# An antibody Fv against a 4Fe-4S ferredoxin-type domain protein

A glutamate stood out at this site, a negative charge on a strand surrounded mostly by prolines, alanines and leucines. It belonged to the target, a 4Fe-4S ferredoxin-type domain-containing protein from Alphaproteobacteria. Nothing described here was made or assayed, and all structures and binding effects were computed.

Target sequence: MTLERISAEAAASALIVMGALHPADAAGTVVLLGTGPGFWPVFSAAQEYGDGQRDPVDRWSKRVIGAIAANLGAETAFPSDGPPYPPFIAWALASGRFHTSPVGMMVHDQVGLMISLRGALLLPDRIDLPVADAPSPCDSCDAPCTRACPVGALAAGRAYDVDACRGYLDTAAGSACMEAGCAARLACPLSAGAARDPAQSALHMRAFLRR

Starting Fv: VH: DVQLQESGPSLVKPSQTLSLTCSVTGDSITSGKWSWIRKFPGNRLEYMGYVNQGGHTAYNPSLKSRISITRDTSKNQYYLDLNSVTTEDTATYYCANLEKDYWGQGTLVTVSA VL: DIVLTQSPATLSVTPGNSVSLSCRASQSNWWSLHWYQQKSHESPRLLIKATSELVSGIPSRFSGSGSGTDFTLSINSVETEDFGMYFCQQKEWFLATFGGGTKLEIK

Folding the sequences together gives this model.
């Protein structure tokens, strides 16, 4: 079992390996999967997209990642598994591929702020992992994410004002965010690495607003 | 509707192999995890292991040298083999799918000389 | 390797009264905790999943709570049909672990 094999299995469904780690409290490997470039054509052709039921991306993720796990002899964990919830944030940071951004959200070395973690594979063995000890990409960045939110719900040095964001999204002025996604996420230079389809962003924004 | 039915001997002699069959109707064993669980006379439950949709298995470490779980997808059945049994293996054996809350009725297997 | 310790081992209650059953994990973890009921001569059935989510078809007098290492199943106004065994269960990586059980019986 190698990380390269796992990446190839995920790529067939336009998922990427977002990070991997050996957890301190178990003799195994956690592999984090998220949406990659080309996700939207794959997802928009899937049964979960067209069936009119709730949480289509979560249902798609459980089916697809479950099938990958079965082929690999792995277990799964999903961000919606809880309470208690799997510690996806702690795992992401421990992988060395995620860091805390100036606006408090995680930033990823490939997809920037356009993070959509869909699930994890739990492997019974410690597989070889690449060294991931690079410093935060934000250390040398101008932090455009801190200035991009139209209502300041995401800004430097303050907690995310979820209520201000939701209130804005619920108005006509917020339609740009609803259709194109979070302006702070879009402002990150690394976010281009996600090649994020605006339709995917719109779907995530609608799901966020309904919560 | 979905039914799981255990079948096999009710009495097994020490040192022999305990072999059970789970017959599944109403759902396919090619999806999900299909487990064996046993309940000892003192009401303690023990998870024994599973076979999943890809044919991979996982076993309780306390049983790892003695247990085998297999399947036949053409018959929609999966199986338990427990080798070298002792009187401490006397229990009610259940086939189950915990994800879907499917349980068989259970079969009592007594290990006695 | 998580050990689930349930207490008390036996709980005697008069119908109409409320009870709480305890499940303690040997260490804090993030695995989902579930509650099962097993009546005499029946298979186990799931009551509560993910600490507090009531399973469809289970009476609302059942509820679950807890975090960290301490989890509780509560039965508000126990009915005669509620007597039997109760087990907590967590998955640990690839396997499931059950608690030792609590027998709920008529006082």
């Amino acid at each position: 079992m190698t990380l390269e094999r796992i990446s190839a299995e995920a790529a067939a469904s336009a998922l990427i390996v977002m990070g991997a780690l050996h957890p301190a409290d178990a003799a195994g490997t956690v592999v984090l999967l998220g949406t990659g470039p080309g996700f939207w054509p794959v997802f928009s052709a899937a049964q979960e997209y067209g069936d009119g039921q709730r949480d289509p991306v979560d249902r798609w993720s459980k089916r697809v990642i479950g099938a990958i796990a079965a082929n690999l002899g792995a277990e799964t964990a999903f961000p919606s598994d809880g309470p208690p919830y799997p510690p996806f944030i702690a795992w992401a940071l421990a992988s060395g591929r995620f860091h805390t951004s100036p606006v408090g959200m995680m930033v990823h070395d490939q997809v920037g702020l356009m993070i959509s973690l869909r699930g994890a594979l739990l492997l019974p063995d410690r597989i070889d992992l690449p060294v991931a000890d690079a410093p935060s990409p934000c250390d040398s960045c101008d932090a455009p994410c801190t200035r991009a939110c139209p209502v300041g719900a995401l800004a430097a040095g303050r907690a995310y004002d979820v209520d201000a964001c939701r209130g804005y999204l619920d108005t006509a002025a917020g339609s740009a965010c609803m259709e194109a996604g979070c302006a702070a996420r879009l402002a990150c230079p690394l976010s281009a690495g996600a090649a994020r389809d605006p339709a995917q962003s719109a779907l995530h924004m609608r799901a966020f607003l309904r919560r | 509707d979905v039914q799981l039915q255990e079948s096999g001997p009710s009495l097994v002699k020490p040192s022999q192999t305990l072999s059970l069959t789970c017959s599944v109707t109403g759902d396919s064993i090619t999806s999900g995890k299909w487990s064996w669980i046993r309940k000892f006379p003192g009401n303690r439950l023990e998870y024994m292991g599973y076979v999943n949709q890809g044919g991979h298995t996982a076993y309780n470490p306390s049983l790892k040298s003695r247990i085998s779980i297999t399947r036949d997808t053409s018959k929609n059945q999966y199986y338990l083999d427990l080798n070298s049994v002792t009187t401490e293996d006397t229990a009610t054996y259940y086939c189950a799918n915990l994800e879907k809350d499917y349980w068989g009725q259970g079969t009592l297997v007594t290990v006695s000389a | 390797d998580i050990v689930l310790t349930q207490s008390p081992a036996t709980l005697s209650v008069t119908p109409g009264n409320s009870v709480s059953l305890s499940c303690r994990a040997s260490q804090s973890n993030w695995w989902s905790l579930h509650w099962y009921q097993q009546k005499s001569h029946e298979s186990p059935r799931l009551l509560i999943k993910a600490t507090s989510e009531l399973v469809s078809g289970i009476p609302s007098r059942f509820s679950g709570s807890g975090s960290g290492t301490d989890f509780t199943l509560s039965i508000n106004s126990v009915e005669t049909e509620d007597f039997g065994m109760y087990f907590c269960q967590q998955k640990e990586w690839f396997l499931a672990t059950f608690g030792g059980g609590t027998k709920l019986e008529i006082k």

HC and LC mark the binder's heavy and light chains, numbered sequentially rather than by an antibody scheme. Each step mutated the template, meaning the best design so far, and was compared with it.

At the start, HC Lys33 and LC Lys91 formed salt bridges with that glutamate, target Glu75, and HC Tyr50 hydrogen-bonded to it. HC Gln53 and His56 lay along the target's Ala70 to Gly73 stretch, while LC Trp30, Trp93 and Phe94 covered nonpolar surface.

## Around target Glu75 and Pro84

In step 1, LC S32D was predicted to make the Fv bind worse. LC Ser32, in CDR-L1, had only grazed target Pro84, and with aspartate the complex could not be placed reliably. A negative charge may have been costly beside this nonpolar ring.

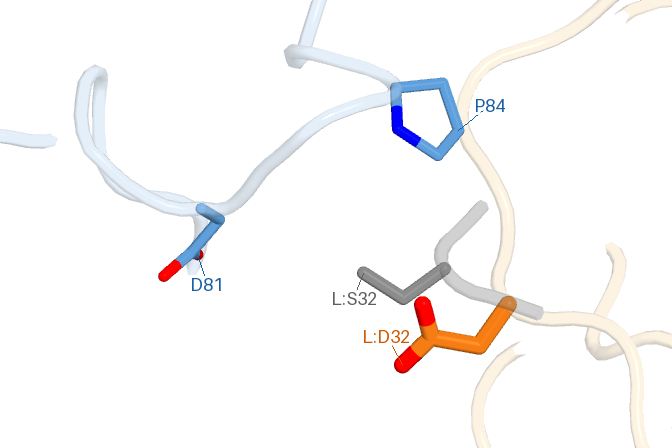
LC S32D near target Asp81 and Pro84, with the old side chain gray, the new one orange and target residues blue. Dashes in these pictures mark polar contacts in a single prediction; the text follows the consensus of the predictions, so the two can differ.

Step 2 set HC K33L against the template, and the computed outcome was negative for binding. HC Lys33, in CDR-H1, had both leaned on target Glu75 and paired with its charge. Leucine could offer only hydrocarbon, and no dependable pose emerged.

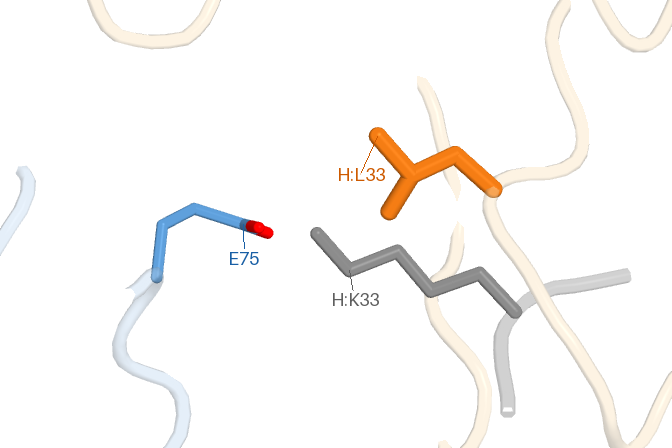
HC K33L beside target Glu75.

For LC W93N in step 3, the model indicated impaired binding. The CDR-L3 tryptophan had rested on target Pro23, Ala26, Val30 and Leu122. Small, polar asparagine was presumably a poor cover for this hydrophobic patch, and the variant's position on the target was uncertain.

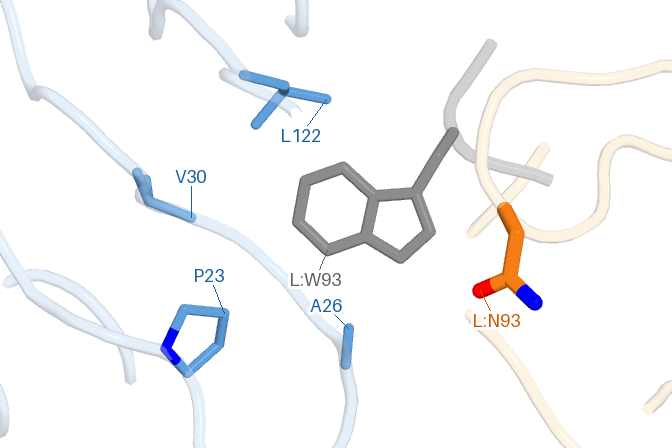
LC W93N with target Pro23, Ala26, Val30 and Leu122.

HC K33A, in step 4, was expected to disfavor complex formation. Alanine lacked the lysine's reach and charge, and again no trustworthy pose resulted. Since both a bulky and a small neutral replacement fared poorly, the salt bridge to target Glu75 probably mattered.

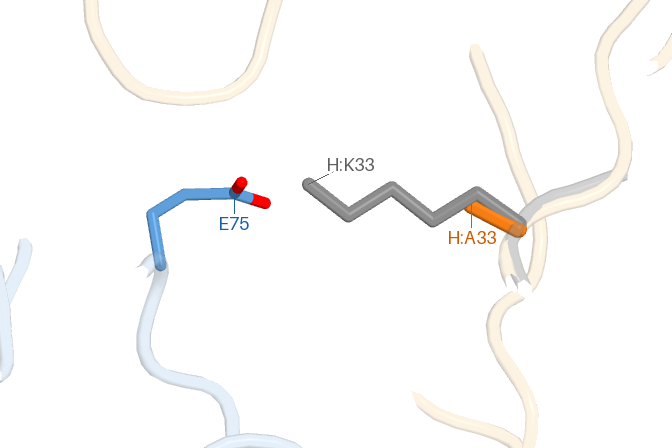
HC K33A, overlaid on the earlier design's pose, near target Glu75.

The LC S32Y variant of step 5 showed essentially unchanged predicted binding. Tyrosine settled against target Pro84, which serine had hardly reached, but HC His56 lost its packing on target Leu72. The gain and loss may have cancelled, and the template kept its serine.

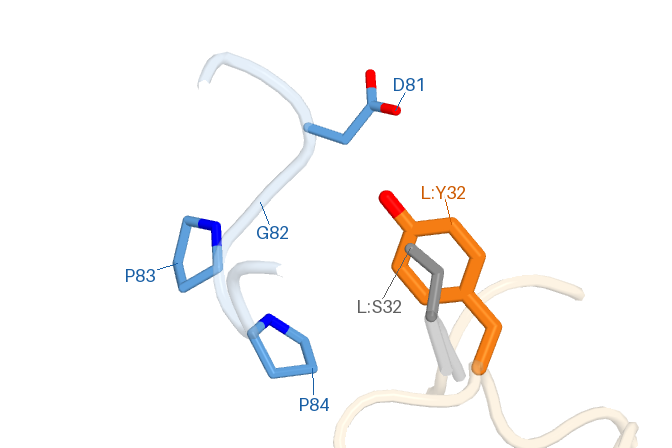
LC S32Y beside the target loop from Asp81 to Pro84.

In step 6, HC K33R/Y50W/G54Y made the Fv a worse binder in the prediction. HC Lys33 and Tyr50 had both engaged target Glu75, and HC Gly54 in CDR-H2 had brushed target Ala70. The variant had no reliable pose. Arginine retained the charge, but all three side chains grew and the tyrosine hydroxyl was gone, so no single cause could be identified.

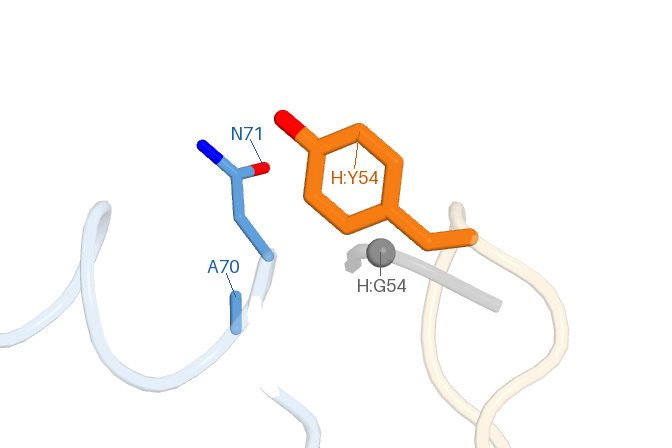
HC G54Y, overlaid on the earlier design's pose, near target Ala70 and Asn71.

## CDR-L3 and its neighbors

Step 7 compared LC E92Y with the template, and the computed result was strongly positive for binding. LC Glu92 had made no lasting target contact, whereas tyrosine hydrogen-bonded to target Asp25. Exchanging a like charge for a hydrogen-bond donor plausibly suited that acidic loop.

The pose also shifted. HC Asn52 gained a hydrogen bond to the backbone of target Gly73 and LC Trp30 reached target Tyr85, while HC His56 left target Leu72. This variant became the template.

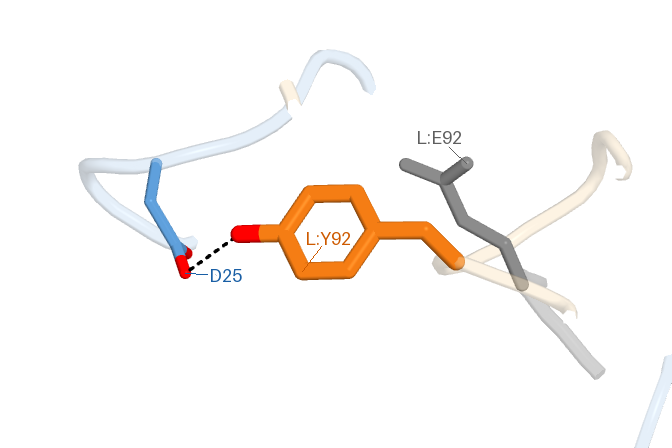
LC E92Y beside target Asp25.

Modelling of step 8, HC N52S with LC K91L/F94Y, pointed to impaired binding. HC Ser52 lost the bond to target Gly73, and LC Leu91 only skimmed target Glu75 where lysine had formed a salt bridge. LC Tyr94 preserved the phenylalanine's packing and added a hydrogen bond to the backbone of target Leu123.

Elsewhere, HC Gln53 and His56 gained contacts, but LC Tyr92 let go of target Asp25 and HC Lys33 stopped packing on target Glu75. The polar losses may have outweighed the gains, though no mutation was isolated.

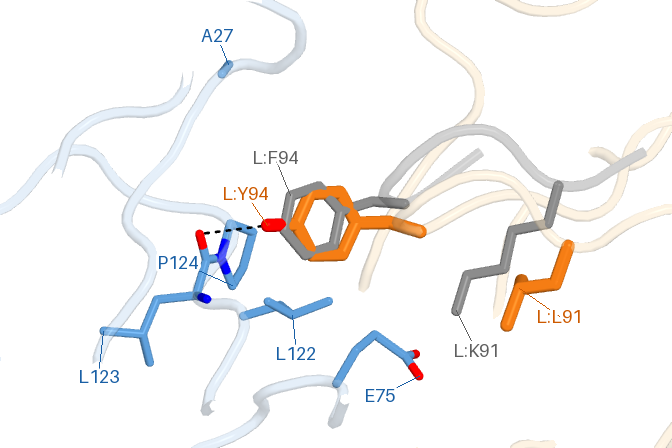
LC K91L/F94Y with target Glu75 and Leu122 to Pro124.

LC W31F/L95D/A96V, in step 9, was predicted to favor complex formation, and it became the template. LC Trp31 had lain against target Leu122, while phenylalanine only brushed target Pro84. LC positions 95 and 96 had no steady target contact before or after.

In the shifted pose, HC Tyr50 regained its hydrogen bond to target Glu75, HC Gln53 packed on target Ala70, and HC Asn52 moved its backbone bond from target Gly73 to Ala70. HC Lys33 lost packing on target Glu75, as did LC Trp93 on target Trp91. The benefit may have come from this reseating and could not be credited to one mutation.

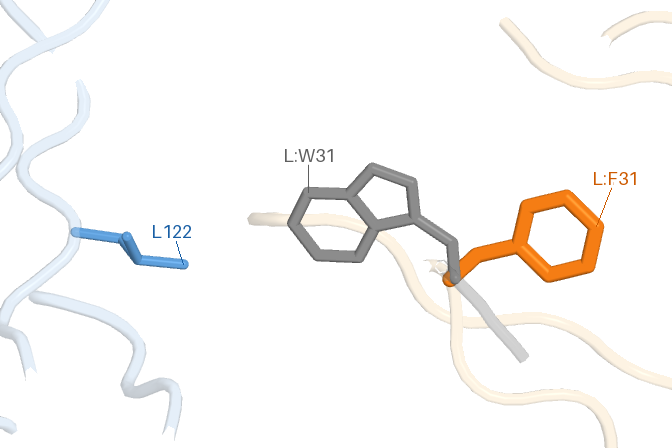
LC W31F near target Leu122.

## The target Leu122 patch and the heavy-chain loops

The LC W93F variant of step 10 showed poorer predicted binding. Phenylalanine held target Pro23, Ala26, Val30 and Leu122 and reached target Trp91, but gave up the tryptophan's contacts with target Gly28 and Thr29. HC Asn52 also lost its bond to target Ala70. Despite some added packing elsewhere, the smaller ring seemed a less complete fit.

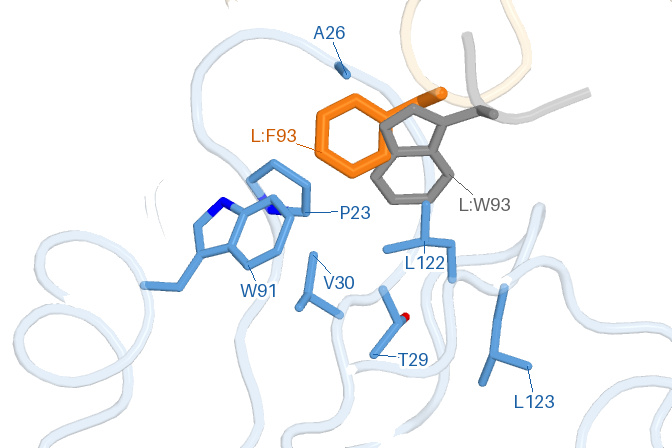
LC W93F among target Pro23, Ala26, Thr29, Val30, Trp91 and Leu122.

In step 11, HC G32S was predicted to make the Fv bind better, and it was carried into the template. Neither residue touched the target steadily, so the contacts did not explain the gain. Serine might have stiffened CDR-H1 next to HC Lys33.

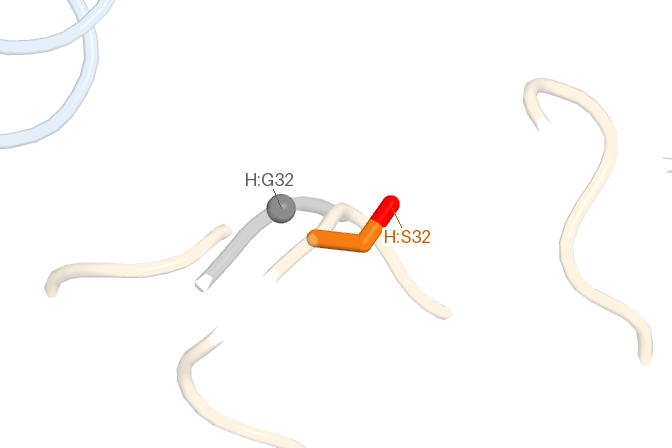
HC G32S, with no target residue near enough to be drawn.

Step 12 weighed LC F94L against the template, with a sharply negative computed outcome for binding. Phenylalanine had spanned target Ala74, Glu75, Leu123 and Pro124. Leucine kept only target Glu75 and Pro124, and LC Trp30 came off target Pro84. A broad, flat ring apparently bridged these two segments better than a branched chain.

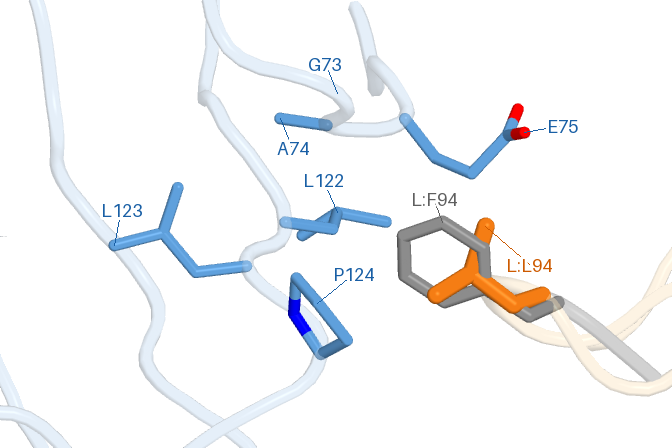
LC F94L between target Gly73 to Glu75 and Leu122 to Pro124.

For HC Q53F/H56Y with LC K91L in step 13, the model gave severely impaired binding. HC Phe53 added target Ala67 to the glutamine's contact with Ala70. HC Tyr56 stayed on target Gly73 but lost the histidine's packing on Leu72 and its hydrogen bond to the Asn71 backbone. LC Leu91 no longer engaged target Glu75.

A new bond from LC Thr51 to the backbone of target Pro83 did not appear to compensate. As in step 8, losing LC Lys91 was a plausible but unproven cause.

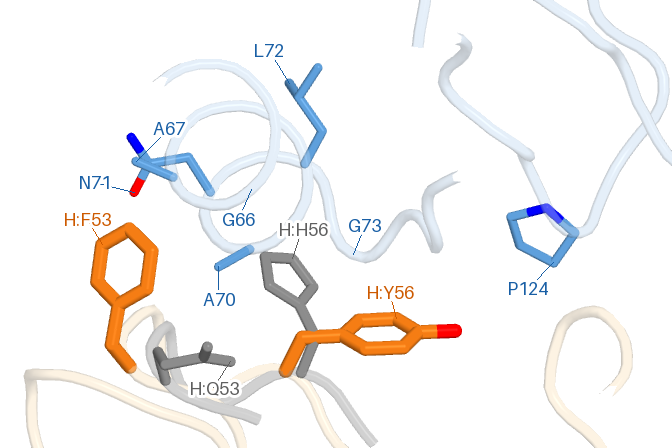
HC Q53F/H56Y along target Ala67, Ala70, Asn71, Leu72 and Gly73.

LC W93V, in step 14, was expected to strongly disfavor complex formation. Of the tryptophan's whole patch, valine reached only target Leu122, and LC Trp30 lost that same residue. HC Lys64 gained a salt bridge with target Asp125 and LC Tyr92 gained packing, seemingly too little to offset the loss. Alongside the asparagine and phenylalanine results, this suggested that the position needed size as well as hydrophobicity.

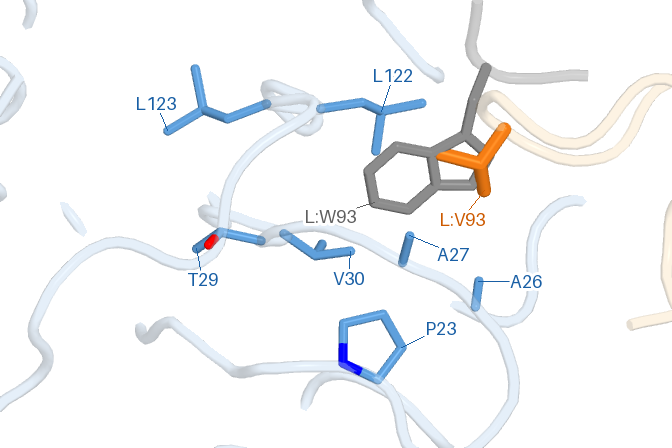
LC W93V with target Pro23, Ala26, Thr29, Val30 and Leu122.

## The interface as a whole

The best design was the template from step 11, carrying HC G32S and LC W31F/E92Y/L95D/A96V. Its predicted binding was far better than the start's, and its interface was modelled with confidence.

Final Fv: VH: DVQLQESGPSLVKPSQTLSLTCSVTGDSITSSKWSWIRKFPGNRLEYMGYVNQGGHTAYNPSLKSRISITRDTSKNQYYLDLNSVTTEDTATYYCANLEKDYWGQGTLVTVSA VL: DIVLTQSPATLSVTPGNSVSLSCRASQSNWFSLHWYQQKSHESPRLLIKATSELVSGIPSRFSGSGSGTDFTLSINSVETEDFGMYFCQQKYWFDVTFGGGTKLEIK

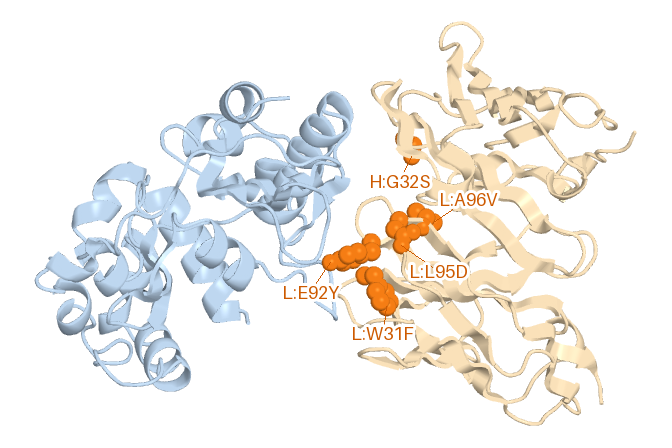
The final complex, with the target pale blue, the binder pale orange and side chains that differ from the start as orange spheres.

The predictions favored meeting target Glu75 with positive charges and a hydroxyl, supplied by HC Lys33, LC Lys91 and HC Tyr50. They favored tyrosine over glutamate at LC 92, facing target Asp25. The best design also used polar HC Asn52 and His56 to bond with the backbone of target Ala70 and Asn71.

On the nonpolar surface, the models preferred large aromatics: tryptophan at LC 93 over target Pro23, Val30 and Leu122, and phenylalanine at LC 94 against target Leu123 and Pro124. LC Trp30, never mutated, covered target Pro84 to Pro87 and Trp91. The changes to avoid, by these predictions, were shrinking LC 93 or 94, placing an acid at LC 32, and removing the charge from HC 33 or, less certainly, LC 91.